Client: What chemical problem does this site on the lipooligosaccharide biosynthesis protein lex-1 from Pasteurellaceae pose for a 68-residue minibinder?

Target sequence: MNNYVISLTSAQERRKHIEAEFGKQNIPFQFFDAITPDLIKEKAKAFNIDISNTNLTKGEIACALSHIALWHLAKQQNLDYICIFEDDIYLGNNAFELLKTNYIPENTHIVKLETLPFDRINRFNKTEKYILNRRLFKLNSRHVGTAGYILTNKGAEFLINILKTLNIPIDDLILMNI

Starting binder: MKKKPKIYVIVPKGKFNEEDVAVISKEAYEAIKKEMKKGGGKKYLSKKAQKRLAKKFRKIYRKRYRRR

Predicted complex (target, then binder):
């Protein structure tokens, strides 16, 4: 798995935390130097993203552009899989097994790794697979959060092709296209 | 015919347990712990607590990457 953690170069405490959190489970990763708010116009133009009519803060735009930059990186490097994390996170038990690709169904675009207790799992959703003490579900309704997700090369291509404006938070943009 | 994306999610096998998620944000983790304390140490969140968390998490995720 190609693991990238989005973190500011200045975020020394968060970077130390990520090194400790991933180190406990022997998960190899790289930092992605997060796009700063002062670069949002330059980066949005480089990625062909329209930010001219948005209610998002500069920080929200910079966060979204950091995710978009990694989607482009996955395409440019022809990665079969990329896993994208934010830097202010905890990993669950045995997370290294969930970062392997052997359980991912064919033709998958995205595997969302963050789960919250209020996320609606429709009772009609079938378990696609059991993995350790977890279940893999096909997502049929919007869930929130981009603290961690796996993106296939097909998924990166899909997201790059549909996202042309930043009018709502990046997690809403990713997950509303279900 | 326009193809739909295939999106999957990993969830705890049973009732929600923050140790059985794959990843969780620190803010979400601490908000959940705070609501569990309000419930008098109950193992599971009430529907009211879940509604409060849903509103709180929309604010948390709107505060994207804070720059200092």
């Amino acid at each position: 798995m190609n693991n990238y953690v989005i973190s500011l170069t200045s975020a020394q405490e968060r970077r130390k935390h990520i090194e400790a959190e991933f180190g406990k489970q022997n998960i190899p990763f790289q930092f992605f130097d997060a796009i700063t708010p002062d670069l949002i116009k330059e980066k949005a133009k480089a990625f062909n993203i329209d930010i001219s009519n948005t209610n998002l803060t500069k920080g929200e735009i910079a966060c979204a552009l950091s995710h978009i930059a990694l989607w482009h990186l996955a395409k440019q490097q022809n990665l079969d899989y990329i896993c994208i994390f934010e830097d202010d996170i905890y990993l669950g038990n045995n997370a290294f097994e969930l970062l392997k690709t052997n359980y991912i169904p064919e033709n998958t675009h995205i595997v969302k790794l963050e789960t919250l207790p209020f996320d609606r799992i429709n009772r009609f959703n079938k378990t696609e697979k059991y993995i350790l003490n977890r279940r893999l579900f096909k997502l049929n309704s919007r869930h929130v959060g981009t603290a961690g997700y796996i993106l296939t090369n097909k998924g990166a291509e899909f997201l790059i092709n549909i996202l042309k404006t930043l009018n709502i938070p990046i997690d809403d943009l990713i997950l509303m296209n279900i | 015919m326009k193809k739909k994306p295939k999106i999957y999610v990993i969830v705890p096998k049973g009732k929600f347990n923050e140790e059985d998620v794959a990843v969780i944000s620190k803010e979400a983790y601490e908000a959940i712990k705070k609501e569990m304390k309000k419930g008098g140490g109950k193992k599971y969140l009430s529907k009211k607590a879940q509604k409060r968390l849903a509103k709180k998490f929309r604010k948390i995720y709107r505060k994207r990457y804070r720059r200092r």

Consultant: The site mixes greasy side chains, acidic loops and strand backbone, so a binder must cover nonpolar surface while satisfying the polar groups it buries. Every structure and effect here is a prediction, and none is a measurement.

Client: The first trial is E19N/V21S. These binder loop residues use their backbones to hydrogen-bond to target N93 and R134, respectively.

Consultant: Predicted affinity is essentially unchanged. N19 keeps its backbone bond, while S21 bonds to target G92 and T115 instead of R134, perhaps an even trade. The starting binder remains the working design.

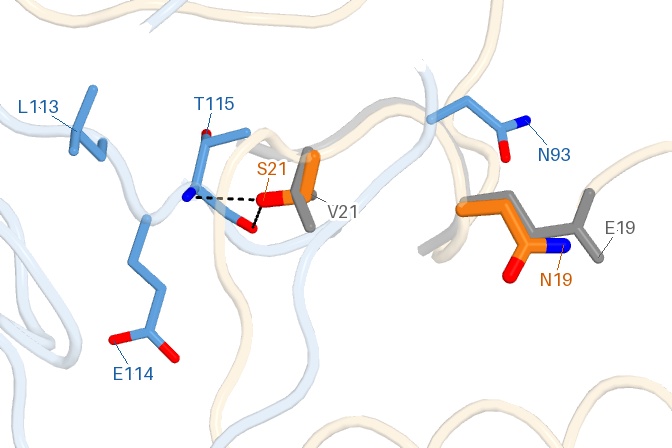
E19N/V21S near target N93 and T115, with old side chains gray, new ones orange and target residues blue. The close-ups each come from a single predicted structure, whose polar contacts are dashed; only those that persist from model to model count as bonds in the text.

Client: What about P5K/K6A? P5 rests against target H109 and F158; K6, in the first strand, touches N107 and bonds through its backbone to H109 and I110.

Consultant: The predicted effect is neutral, so neither stays. K5 leaves H109 but gains hydrogen bonds around target N177. A6 loses N107 yet keeps the backbone bonds, which may matter more than the side chain.

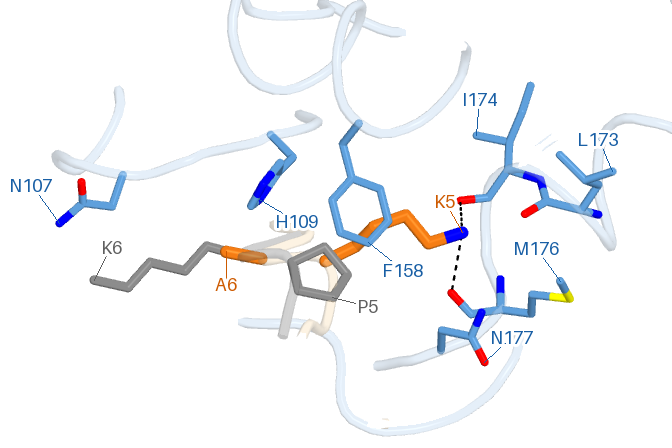
P5K/K6A beside target H109, F158 and N177.

Client: I24L/S25P alters the second strand. I24 pairs with target Y90 and touches L116, while the S25 backbone bonds to E114.

Consultant: Predicted affinity is higher, and this becomes the working design. L24 keeps the Y90 pairing but leaves L116; P25 gives up the E114 bond and meets target A147. Proline may stiffen the strand's end, though neither substitution is tested alone.

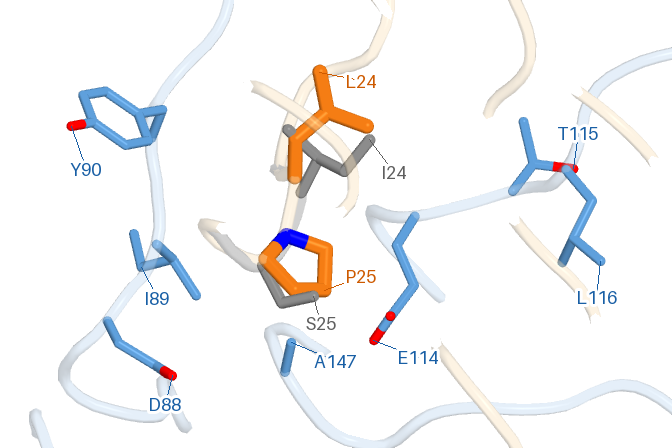
I24L/S25P with target Y90, E114 and A147.

Client: Next is V23Y/K26H. V23 sits among target F85, I89, L113, A147 and G148, pairing with L113's backbone. K26, in the first helix, contacts D88 and Y90.

Consultant: The predicted effect is negative. Y23 reaches target L91, A95 and L98 but loses the L113 pairing, while H26 adds hydrogen bonds to D88 and Y90. The bulky ring may displace the strand. Both are dropped.

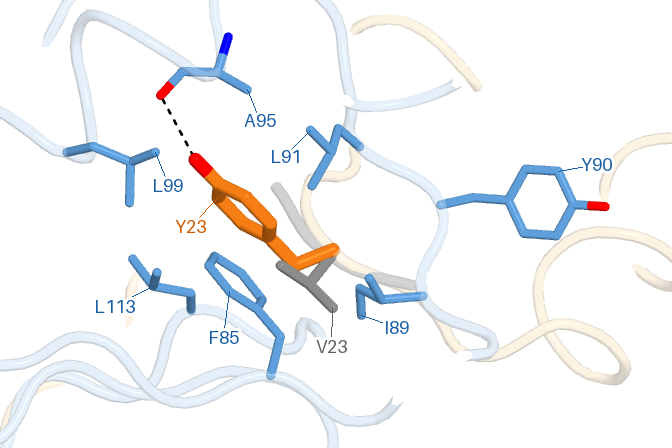
V23Y among target F85, I89, A95 and L113.

Client: And I10V/Q50E? I10, in the first strand, touches target L98, Y103, V111 and R134. Q50, in the second helix, touches F118.

Consultant: Predicted affinity holds about level, and the working design stands. V10 loses Y103 and V111 but retains its backbone pairing with target K112, while E50 only grazes F118. Those side-chain contacts seem dispensable here.

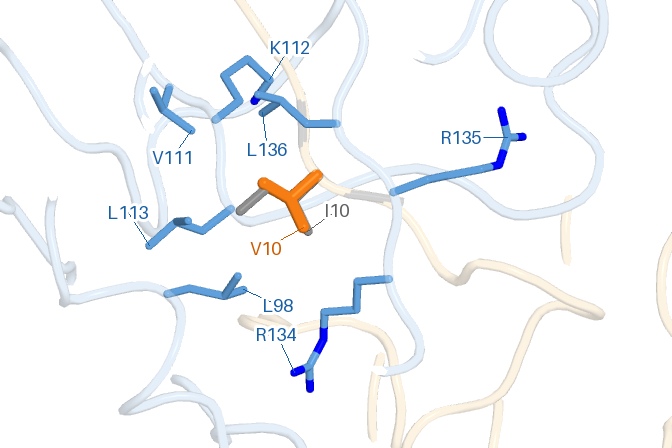
I10V near target L98, V111 and R134.

Client: A54Y/R64W changes the second helix, where A54 lies against target P117 and F118, and R64 forms salt bridges with E86 and D88.

Consultant: This pair has lower predicted affinity and is set aside. Y54 keeps only F118, and W64 lies against E86 and target A147 without salt bridges. Leaving those acids without a positive partner is a plausible cost, though Y54 may contribute.

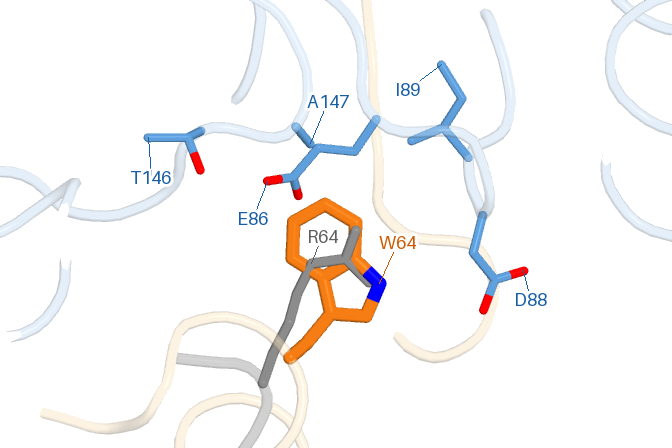
R64W beside target E86, D88 and A147.

Client: How does E19K/R67Q fare? E19 touches target N93 and bonds through its backbone to N93 and R134. R67, in the tail, touches V144 and forms a salt bridge with D172.

Consultant: There is little change in predicted affinity, so neither is kept. K19 preserves the contacts despite the reversed charge, while Q67 loses both partners. Either both substitutions matter little or their effects cancel.

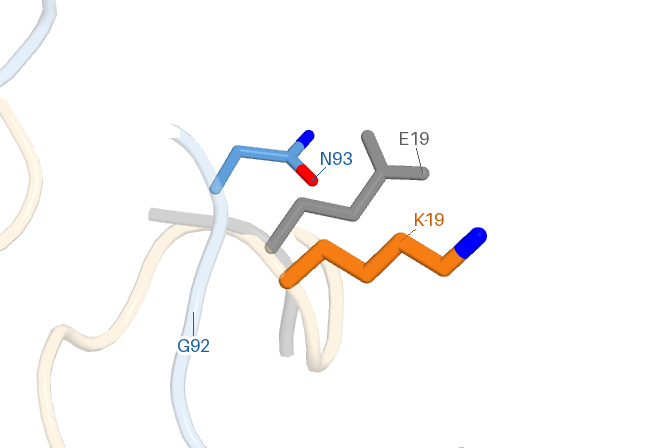
E19K beside target G92 and N93.

Client: Consider L53F/R66L. Helical L53 touches target P117, and R66 in the tail makes a salt bridge with E60.

Consultant: Here the predicted effect is negative, and both are discarded. F53 still meets P117, but binder Q50, K51 and A54 lose contacts with the target's P117 and F118. L66 holds E60 only through its backbone. That salt bridge also vanished with I10V/Q50E at no clear cost, so a disturbed helix seems the likelier reason.

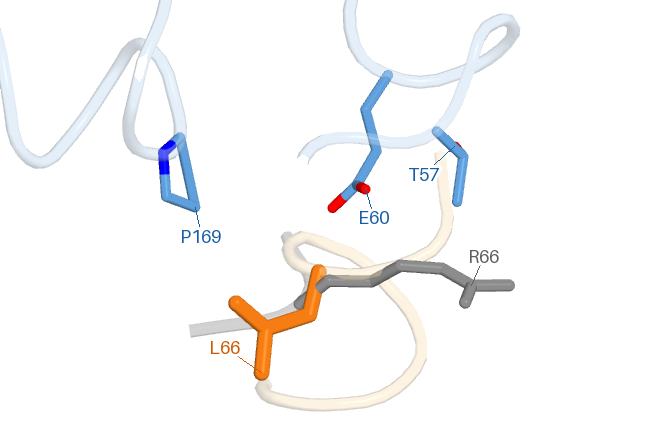
R66L near target T57, E60 and P169.

Client: What of P5V/V23I? P5 touches target H109, F158 and I178, and V23 occupies the pocket lined by F85, I89 and L113.

Consultant: Predicted affinity stays about the same, as does the working design. V5 adds target I110 and N177. I23 adds E114 and, unlike tyrosine, preserves the L113 pairing, suggesting that the pocket accepts a modest aliphatic enlargement.

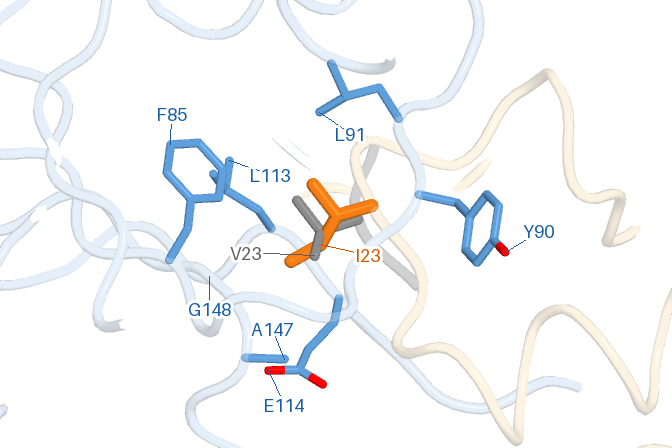
V23I among target F85, L113, E114 and A147.

Client: Then comes I10V/A22R. I10 lies against target L98, Y103, V111 and R134. A22, just before the second strand, touches L113 and pairs with G92's backbone.

Consultant: Predicted affinity is much lower, so the pair goes no further. R22 loses both partners and touches target T115 instead; V10 keeps only R134 and its K112 pairing. Since I10V was tolerated earlier, the likely cause is a long, charged arginine in a snug, nonpolar spot.

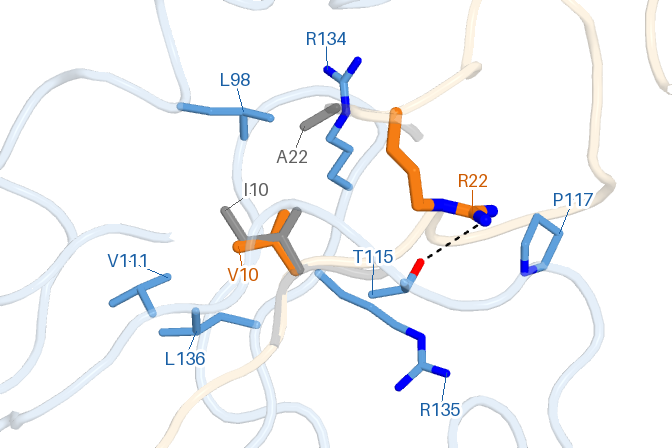
I10V/A22R around target L98, T115 and R134.

Client: In I7L/Y29D, the strand residue I7 touches target I110, L139 and I178, while helical Y29 rests on Y90.

Consultant: The predicted effect is negative, and neither carries forward. Both new residues keep the same partners, so their contacts don't explain it. Possibly aspartate covers Y90 poorly, or leucine suits the strand less than β-branched isoleucine.

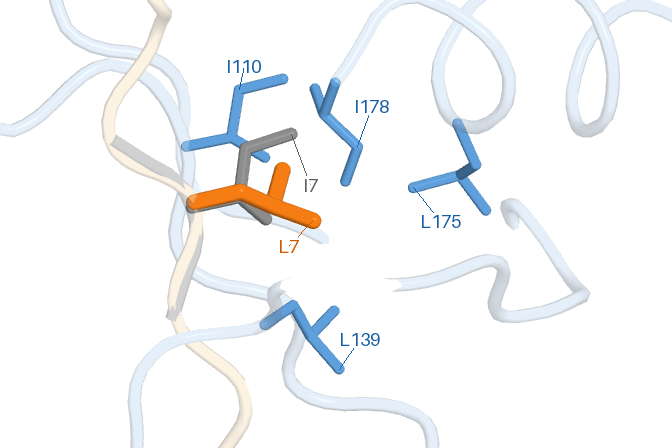
I7L among target I110, L139 and I178.

Client: Y8V/I10W alters the first strand. Y8 spans target P105, T108, E128 and L136 through K138; I10 touches L98, Y103, V111 and R134.

Consultant: Predicted affinity barely moves, leaving the working design in place. V8 covers less, while W10 spreads to target K129, Y130 and I131 and hydrogen-bonds to Y103. Both keep their backbone pairing, and the larger side chain may compensate for the smaller.

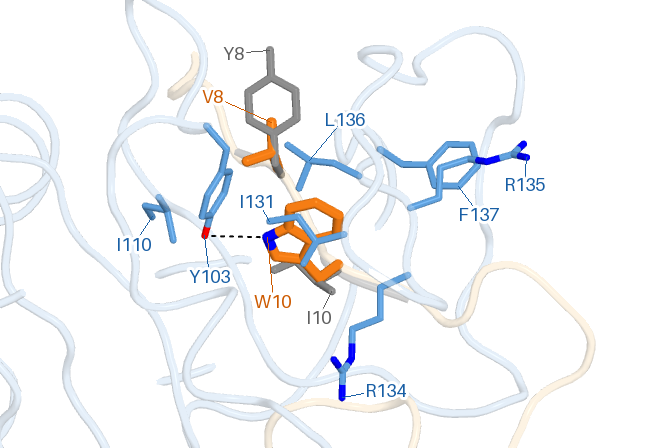
Y8V/I10W with target Y103, I131, L136 and F137.

Client: What happens with A54M/Y61F? A54 touches target P117 and F118. Y61, on the same helix, hydrogen-bonds to E114 and lies against V144 and G145.

Consultant: They give lower predicted affinity and are not retained. F61 lacks the hydroxyl, loses those partners and meets target L116 instead. M54 loses P117, as Y54 did. The missing hydrogen bond or crowding at position 54 could each be responsible.

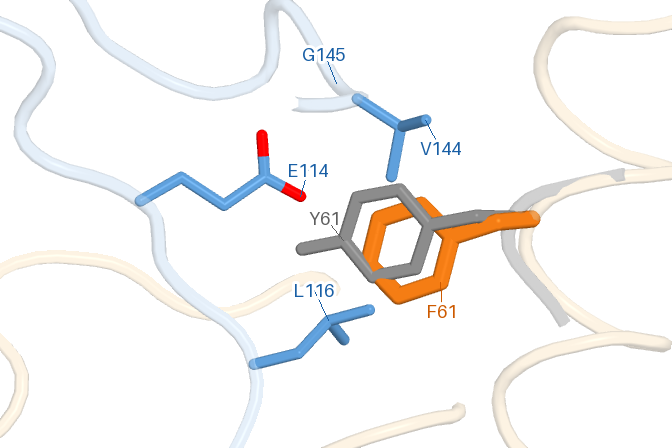
Y61F near target E114, L116, V144 and G145.

Client: Now K3L/E19K. K3, near the binder's N-terminus, only brushes target F158; E19 touches N93 and makes backbone bonds to N93 and R134.

Consultant: The predicted effect is positive, and both enter the working design. Their own contacts are unchanged and offer no explanation, though binder V9 gains target T115, F137 and L139 while losing I121. E19K was neutral alongside R67Q, so either K3L helps or R67Q masked a benefit.

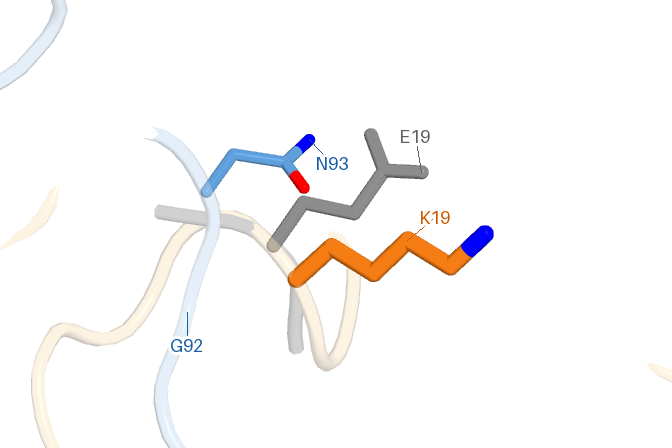
E19K next to target G92 and N93.

Client: Take V9T/A22P. V9, in the first strand, touches target K112, T115, F137 and L139, while A22 contacts G92 and L113.

Consultant: Predicted affinity comes out lower, so both are left behind. T9 hydrogen-bonds to K112 and T115 but loses side-chain contact with F137. P22 keeps its partners and adds target L98. A hydroxyl may suit this partly greasy spot poorly, or proline may strain the loop.

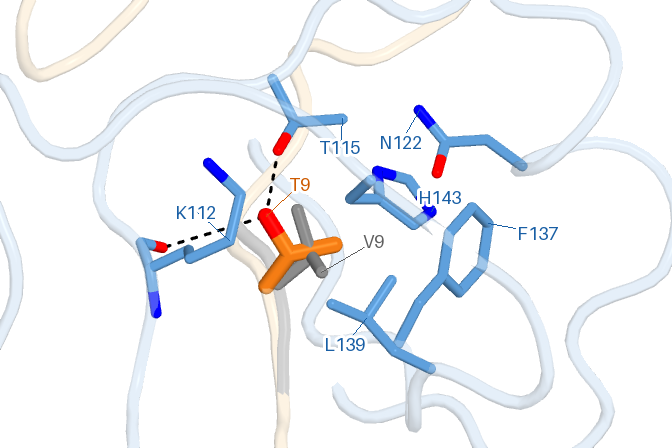
V9T among target K112, T115, F137 and L139.

Client: And A22P/Q50E? A22 again starts against target G92 and L113, and Q50 against F118.

Consultant: The predicted effect is negative, and the working design stands. P22 adds target L98 and E50 keeps F118, but binder V9 and I10 lose contacts. Q50E was tolerated earlier and both proline pairs fare worse, suggesting that the ring disturbs the neighbouring fit.

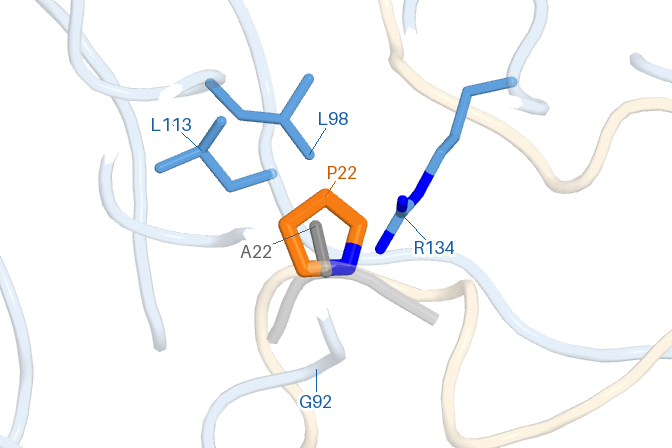
A22P with target G92, L98 and L113.

Client: What about K6Y/R66Y? K6 touches target N107 and bonds through its backbone to H109 and I110. R66 now just skims P169.

Consultant: Predicted affinity is lower, and neither is adopted. Y6 keeps the backbone bonds and trades N107 for target K138; Y66 hydrogen-bonds to R142 and D172. These gains don't explain the result, though contacts lost at binder V9, I10 and P12 might.

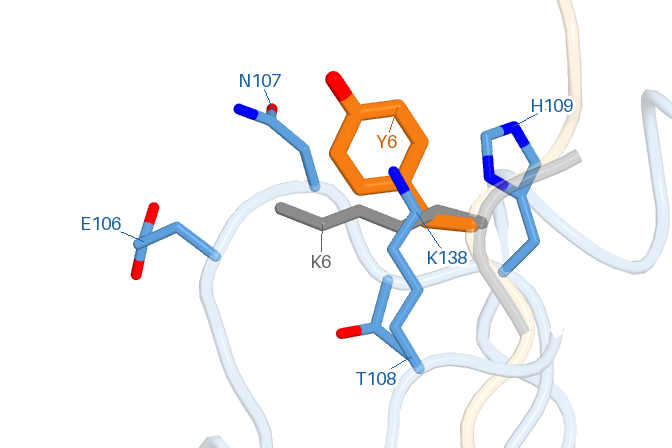
K6Y near target N107, H109 and K138.

Client: Which design is best overall?

Consultant: The one carrying K3L/E19K/I24L/S25P. Its predicted affinity is much higher than the starting binder's, and its interface is modelled with confidence.

Final binder: MKLKPKIYVIVPKGKFNEKDVAVLPKEAYEAIKKEMKKGGGKKYLSKKAQKRLAKKFRKIYRKRYRRR

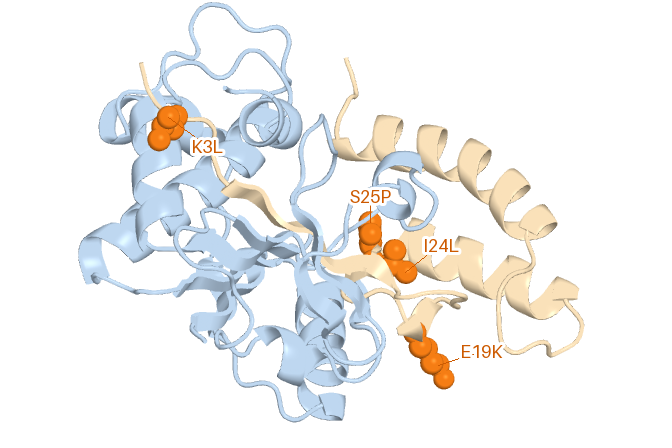
The final complex, with the target pale blue, the binder pale orange and side chains that differ from the start as orange spheres.

Client: So what does this target want from a binder?

Consultant: The predictions favor intact backbone pairing: binder positions 6 to 11 along target H109 to K112 and R135 to L139, and positions 22 to 24 with G92, L113 and Y90. They favor isoleucine at 7, valine at 9, alanine at 22, and valine or isoleucine at 23, with leucine and proline together at 24 and 25. Position 10 accepts nonpolar residues of varied size, and the L3/K19 pair is favored for unclear reasons.

In the helices, they favor Y29 against target Y90, a small residue at 54 near F118, tyrosine's hydroxyl at 61 for E114, and arginine at 64 for E86 and D88.

They disfavor arginine at 22 most strongly, and also proline there, tyrosine at 23 and bulkier residues at 53 or 54. Because substitutions come in pairs, each preference is an inference, and extra contacts alone do not ensure higher predicted affinity.